Engineering a nanobody against the bacterial toxin RelE

The surface that this nanobody covers on RelE, the toxin of a bacterial addiction module, is made of helical segments and a short stretch of strand near the amino terminus. It presents both hydrophobic and charged side chains.

The target sequence is: MNPVIISTEAESDLAQAYLWYEKQVEGLGREFLLCVDACIQNIARSPKIFQKVHKNIRRALIRRFPYGIFFIERPDHIRIIAVFHASRDPSRW

The starting nanobody sequence is: QLQLVESGGGLVQAGGSMRLSCAASRNIVVFDMGWHRQAPGKQRELVAKIILSGPTYADSVKGRFTISRDNTKNTVYLQMNSLKVEDTAVYYCAATQFLSGASYWGQGTQVTVSS

All structures and binding effects described here are computed, and none is measured. Residues are numbered sequentially along each chain, with no antibody numbering scheme. Each mutant is built on, and compared with, the best design so far, called the incumbent.

At the start, all three binding loops touch the target. In CDR1, Arg26, Asn27, Val29, Val30 and Phe31 together cover target Glu11, Leu14, Ala15, Tyr18 and Leu33. In CDR2, Leu52 meets target Arg30, Leu33 and Leu34. In CDR3, Gln97, Phe98 and Leu99 together reach target Ile6, Glu11, Asp37 and Ile40.

1. When V29F+L99E is introduced into the starting design, predicted binding holds about steady. The nanobody, however, sits differently. Val29 lies against target Ala15, Tyr18 and Leu33, whereas the larger Phe29 meets target Ile6, Leu33, Val36, Asp37 and Ile40. Binder residue 99 moves from target Ile40 to Leu34. A similar outcome can thus conceal a different interface, and the starting design remains the incumbent.

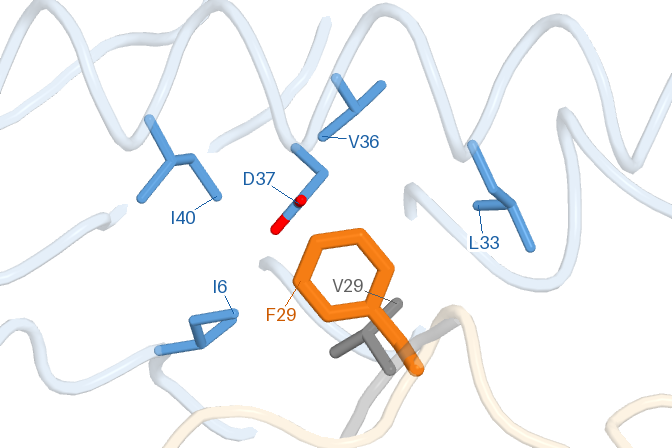
V29F near target Ile6, Leu33, Val36, Asp37 and Ile40, with the old binder laid onto the new pose, the old side chain gray, the new one orange and target residues blue. Throughout, dashed lines are the polar contacts of just the one model drawn; some don't hold up in repeat predictions, and the text doesn't count them.

2. The mutant bearing R26G+F31M is predicted to underperform the incumbent by a wide margin. Both original CDR1 residues engage target Glu11, Arg26 through a salt bridge and Phe31 through packing. Glycine removes the positive charge and methionine replaces a rigid ring with a flexible chain. Either could explain why the mutant cannot be placed reliably on the target, and neither is kept.

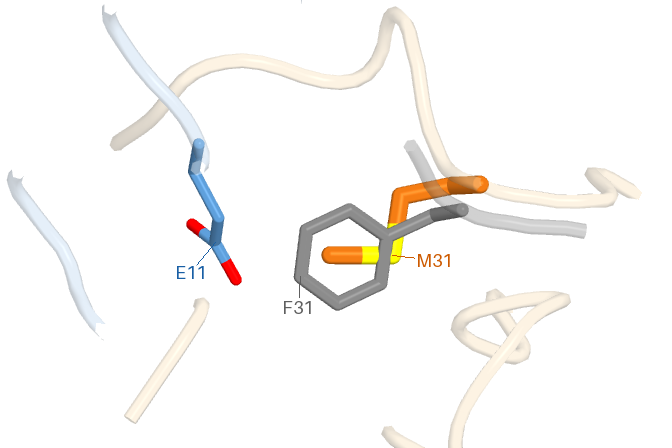
The F31M edit beside target Glu11.

3. Introduced into the binder, F31Y+F98G improves the computed affinity. Tyr31 preserves the packing against target Glu11 and adds a hydrogen bond, as suits a hydroxyl near a carboxylate. Gly98 gives up the contact between Phe98 and target Asp37, while binder Leu99 gains one with target Val4. The new hydrogen bond is a plausible cause, but this comparison cannot separate the edits. Both pass into the new incumbent.

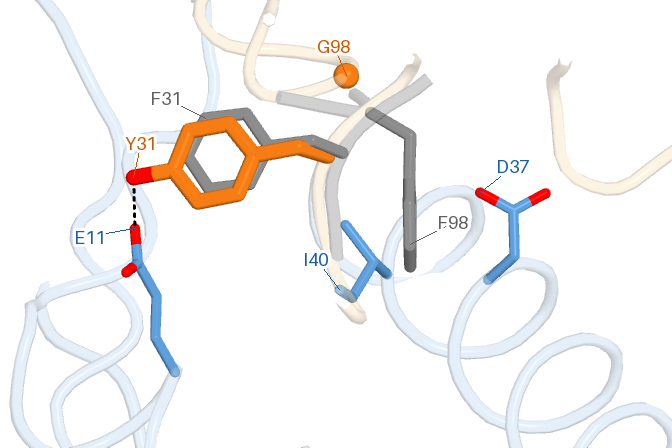
F31Y+F98G with target Glu11, Asp37 and Ile40.

4. When V30K+S100Q enters the incumbent, predicted binding declines sharply, and no dependable bound arrangement emerges. Binder Val30 rests against target Glu11 and Leu14, while Ser100 in CDR3 only grazes target Val4. Although lysine might pair with the glutamate, its long, charged chain may fit poorly beside the leucine. The larger Gln100 may also contribute, and both edits are dropped.

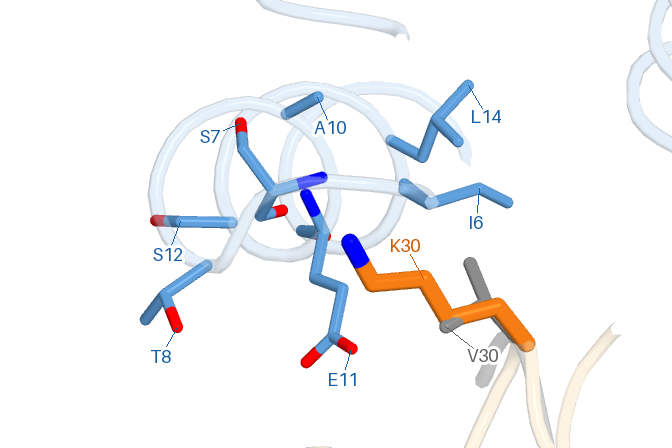
V30K laid onto the earlier design's pose, near target Ile6, Thr8, Glu11 and Leu14.

5. The binder bearing Q97D falls far below the incumbent in predicted binding. Gln97 lies against target Ile6 and hydrogen bonds to target Glu11. Aspartate is shorter, lacks the amide donor and would bring a negative charge toward that glutamate. These differences probably explain why the modelled complex becomes uncertain. Gln97 stays.

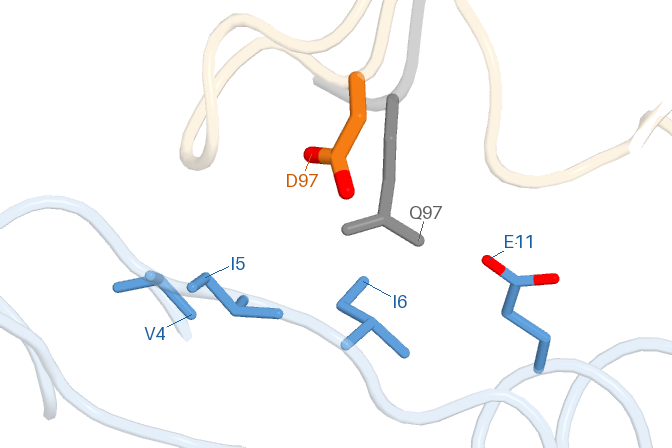
Q97D laid onto the earlier design's pose, with target Val4, Ile5, Ile6 and Glu11.

6. The edits L52F+S100T severely compromise the expected affinity. In the incumbent, Leu52 nestles against target Leu33 and Leu34 and makes a backbone hydrogen bond to target Arg30, whereas Ser100 has little contact. The mutant has no well-defined placement. A broad phenyl ring may be too bulky for the leucine patch, though an effect of the branched Thr100 cannot be excluded. The incumbent stands.

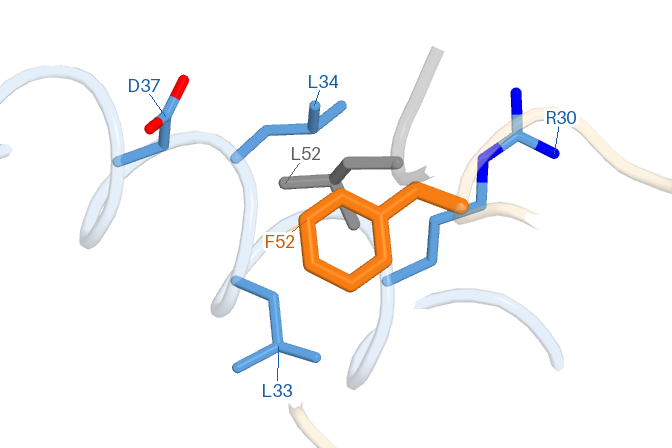
L52F with target Arg30, Leu33, Leu34 and Asp37.

7. When Y31E+S100F is introduced, modelled binding drops steeply. Glu31 replaces a ring that touches and hydrogen bonds to target Glu11 with a charge likely to repel it. Phe100 adds bulk where serine just brushes target Val4. With no trustworthy structure for the complex, the two effects remain unresolved, and the pair is discarded.

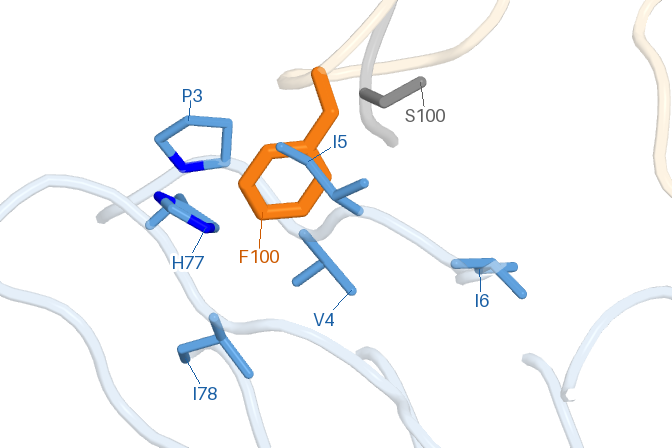
S100F laid onto the earlier design's pose, near target Pro3 to Ile6, His77 and Ile78.

8. The mutant bearing N27P+V30P is predicted to underperform the incumbent. Pro27 still touches target Ala15, as the asparagine does. Pro30 retains the valine's contact with target Glu11 but loses target Leu14, and binder Arg26 picks up target Thr8. The lost hydrophobic contact, or the constraint that prolines place on the CDR1 backbone, may account for the decline. Neither proline is retained.

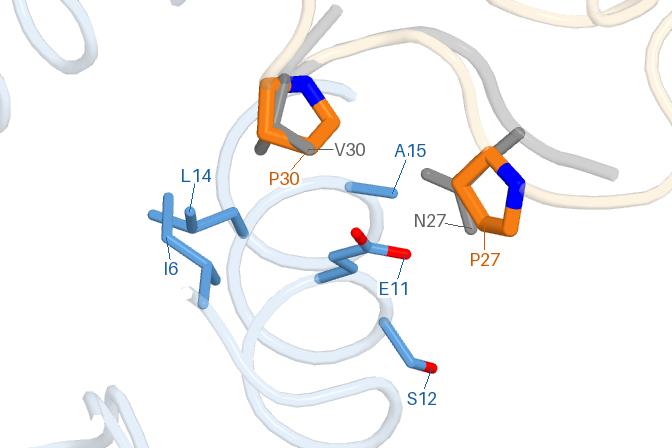
N27P+V30P with target Ile6, Glu11, Ser12, Leu14 and Ala15.

9. Introduced alone, Q97N lowers the computed affinity. Asparagine keeps the amide and the hydrogen bond to target Glu11 but, being one methylene shorter, loses the packing against target Ile6. Binder Leu99 also shifts from target Val4 to Ile6 and Asp37, and the nanobody's framework Asn71 loses its hydrogen bond to target Tyr18. Length appears to matter as well as the functional group, so glutamine remains.

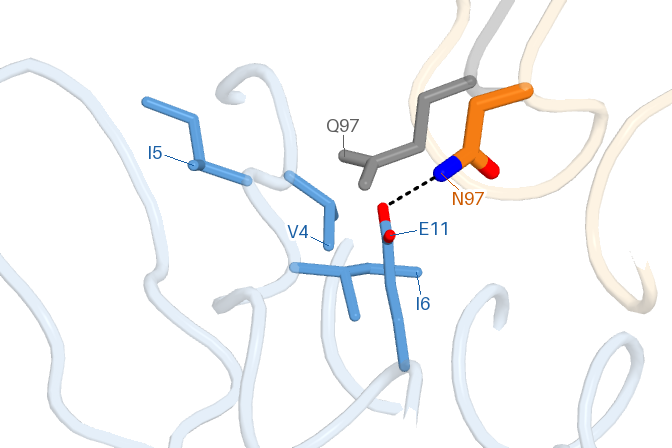
Q97N beside target Val4, Ile5, Ile6 and Glu11.

10. When Q97E+L99V is made in the incumbent, predicted binding weakens greatly, and the binder's position becomes uncertain. Glutamate matches glutamine in length but offers target Glu11 a like charge in place of a hydrogen bond donor. Val99 has less reach than the leucine that spans target Val4 and Ile40. Repulsion would agree with the Q97D result, although either edit may contribute. Both are rejected.

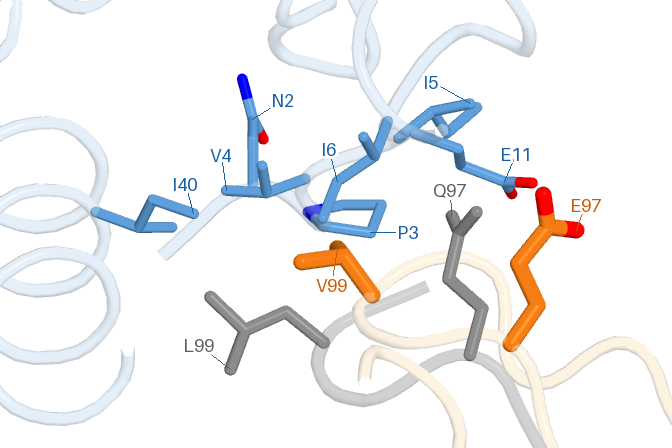
Q97E+L99V laid onto the earlier design's pose, near target Val4, Ile6, Glu11 and Ile40.

11. The binder bearing V29I+L52F is expected to bind far less well than the incumbent. Val29 touches target Ala15, Tyr18 and Leu33, and binder Leu52 touches that same leucine and target Leu34. Enlarging both side chains may crowd this patch, though no credible complex is available to show it. L52F is common to this mutant and mutant 6, which casts suspicion on it without isolating it. The incumbent is unchanged.

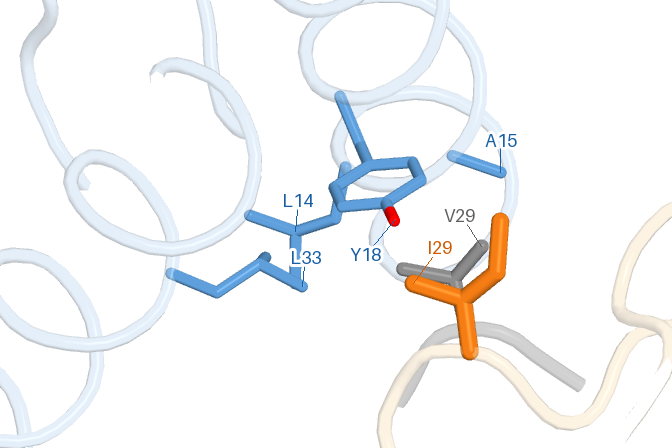
V29I among target Leu14, Ala15, Tyr18 and Leu33.

12. Introduced into CDR2, L52R+S53P gives a much poorer predicted affinity and no settled binding mode. Arg52 would put a charge where leucine meets the nonpolar target Leu33 and Leu34. Ser53 only skims target Arg30, but proline there could distort the loop and the neighboring backbone hydrogen bond. Neither edit goes forward.

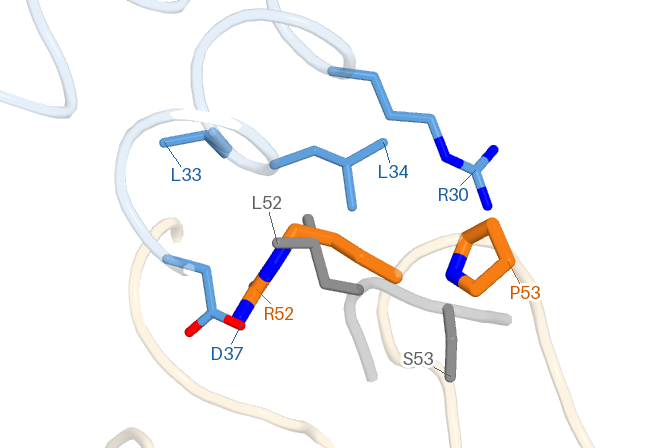
L52R+S53P with target Arg30, Leu33, Leu34 and Asp37.

13. When Q97W is introduced, computed binding declines drastically. The large, rigid indole probably cannot occupy the space where glutamine reaches both target Ile6 and Glu11, and the nanobody no longer takes up a reliable position. Because tryptophan is uncharged, the result suggests that this site is sensitive to shape as well as charge. The edit is set aside.

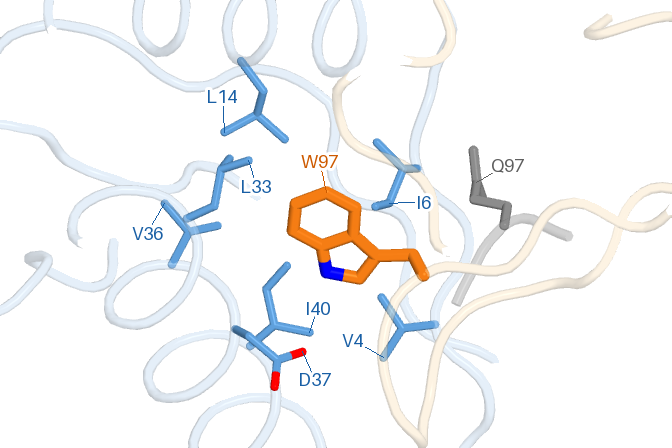
Q97W with target residues including Val4, Ile6, Leu14, Leu33 and Ile40.

14. The mutant bearing I51D+L99R is predicted to outperform the incumbent. Leu99 offers only nonpolar contact with target Val4 and Ile40. Arg99 leaves the valine, lies along target Ile40 and Gln41, and forms a salt bridge with target Asp37, a setting that suits a long chain with a positive tip. Binder Gln97 meanwhile loses its hydrogen bond to target Glu11. Residue 51 in CDR2 makes no persistent target contact before or after, so the arginine is the likelier cause, but an indirect effect of Asp51 remains possible. Both edits are carried forward.

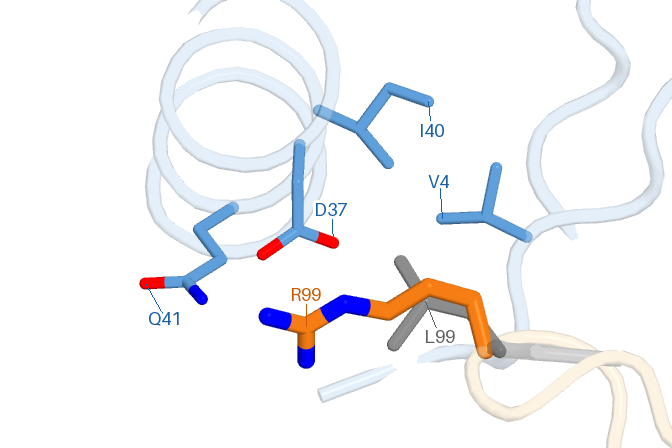
L99R with target Val4, Asp37, Ile40 and Gln41.

15. Introduced into this new incumbent, Q97N again reduces the predicted affinity. Here Gln97 rests against target Ile6 without bonding to target Glu11, and Asn97 scarcely reaches either. A decline in two backgrounds strengthens the inference that reaching the isoleucine matters. Gln97 is kept.

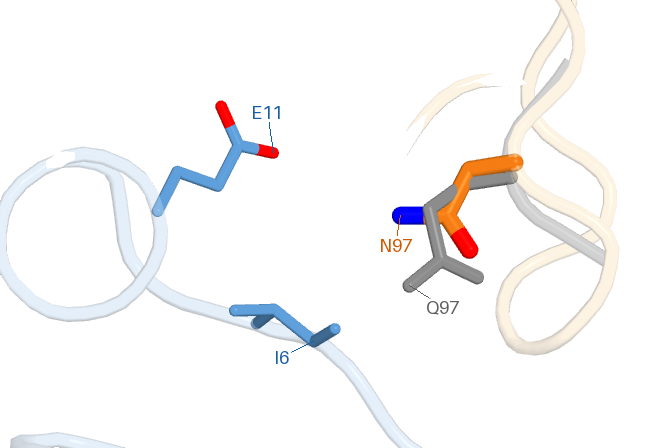
Q97N beside target Ile6 and Glu11.

16. When G98F restores the starting residue at this CDR3 position, predicted binding improves. Glycine has no lasting target contact, and the phenylalanine only brushes target Val4 and Ile6, so its own contacts explain little. Elsewhere, binder Val30 gains contact with target Ile6, and Gln97 hydrogen bonds to both the backbone of that isoleucine and target Glu11. Replacing the flexible glycine may steady the loop and position its neighbors. This mutant becomes the incumbent.

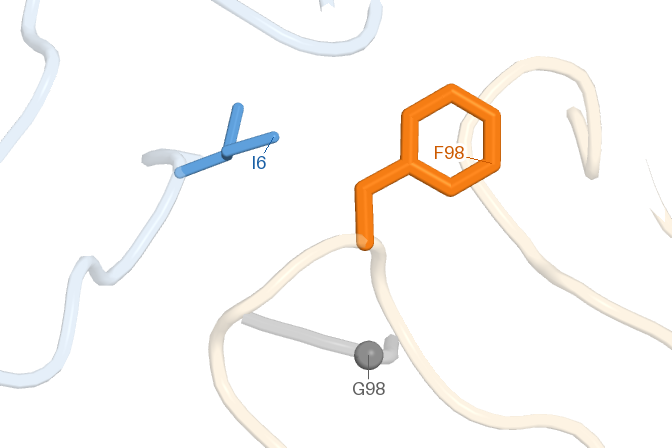
G98F beside target Ile6.

17. The binder bearing L52I+Q97N falls far short of the incumbent in modelled binding. Ile52 keeps the leucine's backbone hydrogen bond to target Arg30 and its packing against target Leu33 and Leu34. Asn97 still bonds to target Glu11 but loses both the packing and the backbone hydrogen bond at target Ile6, and binder Arg99 lets go of target Gln41. The losses resemble those of Q97N alone, although isoleucine's different branching may add to the cost. Neither edit is adopted.

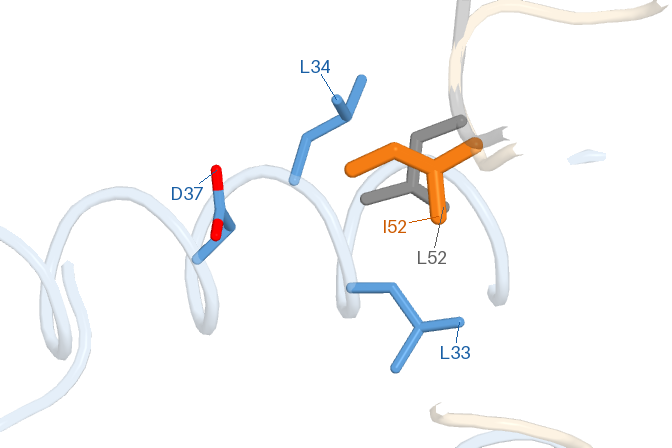
L52I with target Leu33, Leu34 and Asp37.

The best design overall is mutant 16, which differs from the start by F31Y+I51D+L99R. It is predicted to bind far better than the starting nanobody, and its interface is modelled with moderate confidence.

Its sequence is: QLQLVESGGGLVQAGGSMRLSCAASRNIVVYDMGWHRQAPGKQRELVAKIDLSGPTYADSVKGRFTISRDNTKNTVYLQMNSLKVEDTAVYYCAATQFRSGASYWGQGTQVTVSS

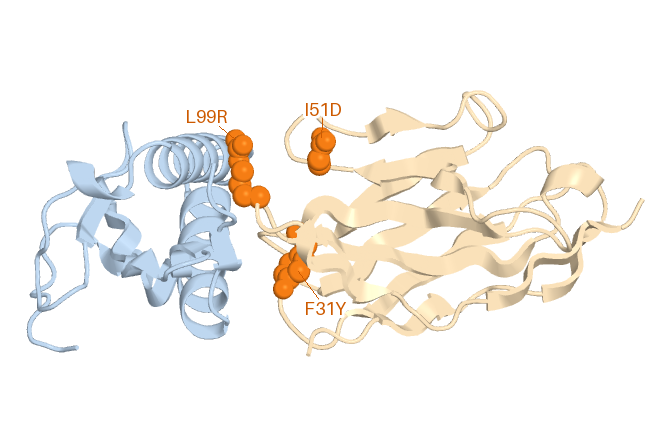
The whole final complex, with the target pale blue, the binder pale orange and the side chains changed by F31Y+I51D+L99R as orange spheres.

The predictions favor a binder that complements two acidic sites on RelE and fits closely over the hydrophobic surface beside them. Target Glu11 is served by a positive charge at binder position 26, an aromatic hydrogen bond donor at 31 and a glutamine at 97, which is long enough to engage target Ile6 as well. Target Asp37 pairs with an arginine at 99, which also lies along target Ile40 and hydrogen bonds to target Gln41. Modest aliphatic side chains supply much of the packing: Val29 against target Ala15, Tyr18 and Leu33, Val30 against target Ile6 and Leu14, and Leu52 against target Leu33 and Leu34. In support, binder Asn27 touches target Ala15, Asn71 bonds to target Tyr18, and Ser100 pairs backbone to backbone with target Val4. Phenylalanine is favored over glycine at binder position 98, apparently for its effect on the loop.

The clearest thing to avoid is a shorter, acidic or much bulkier replacement for Gln97. On the weaker evidence of paired edits, the predictions also disfavor removing the partners of target Glu11 or facing it with another acid, placing a ring or a charge at binder position 52, placing lysine at 30, and putting prolines into the contacting stretches of CDR1 and CDR2.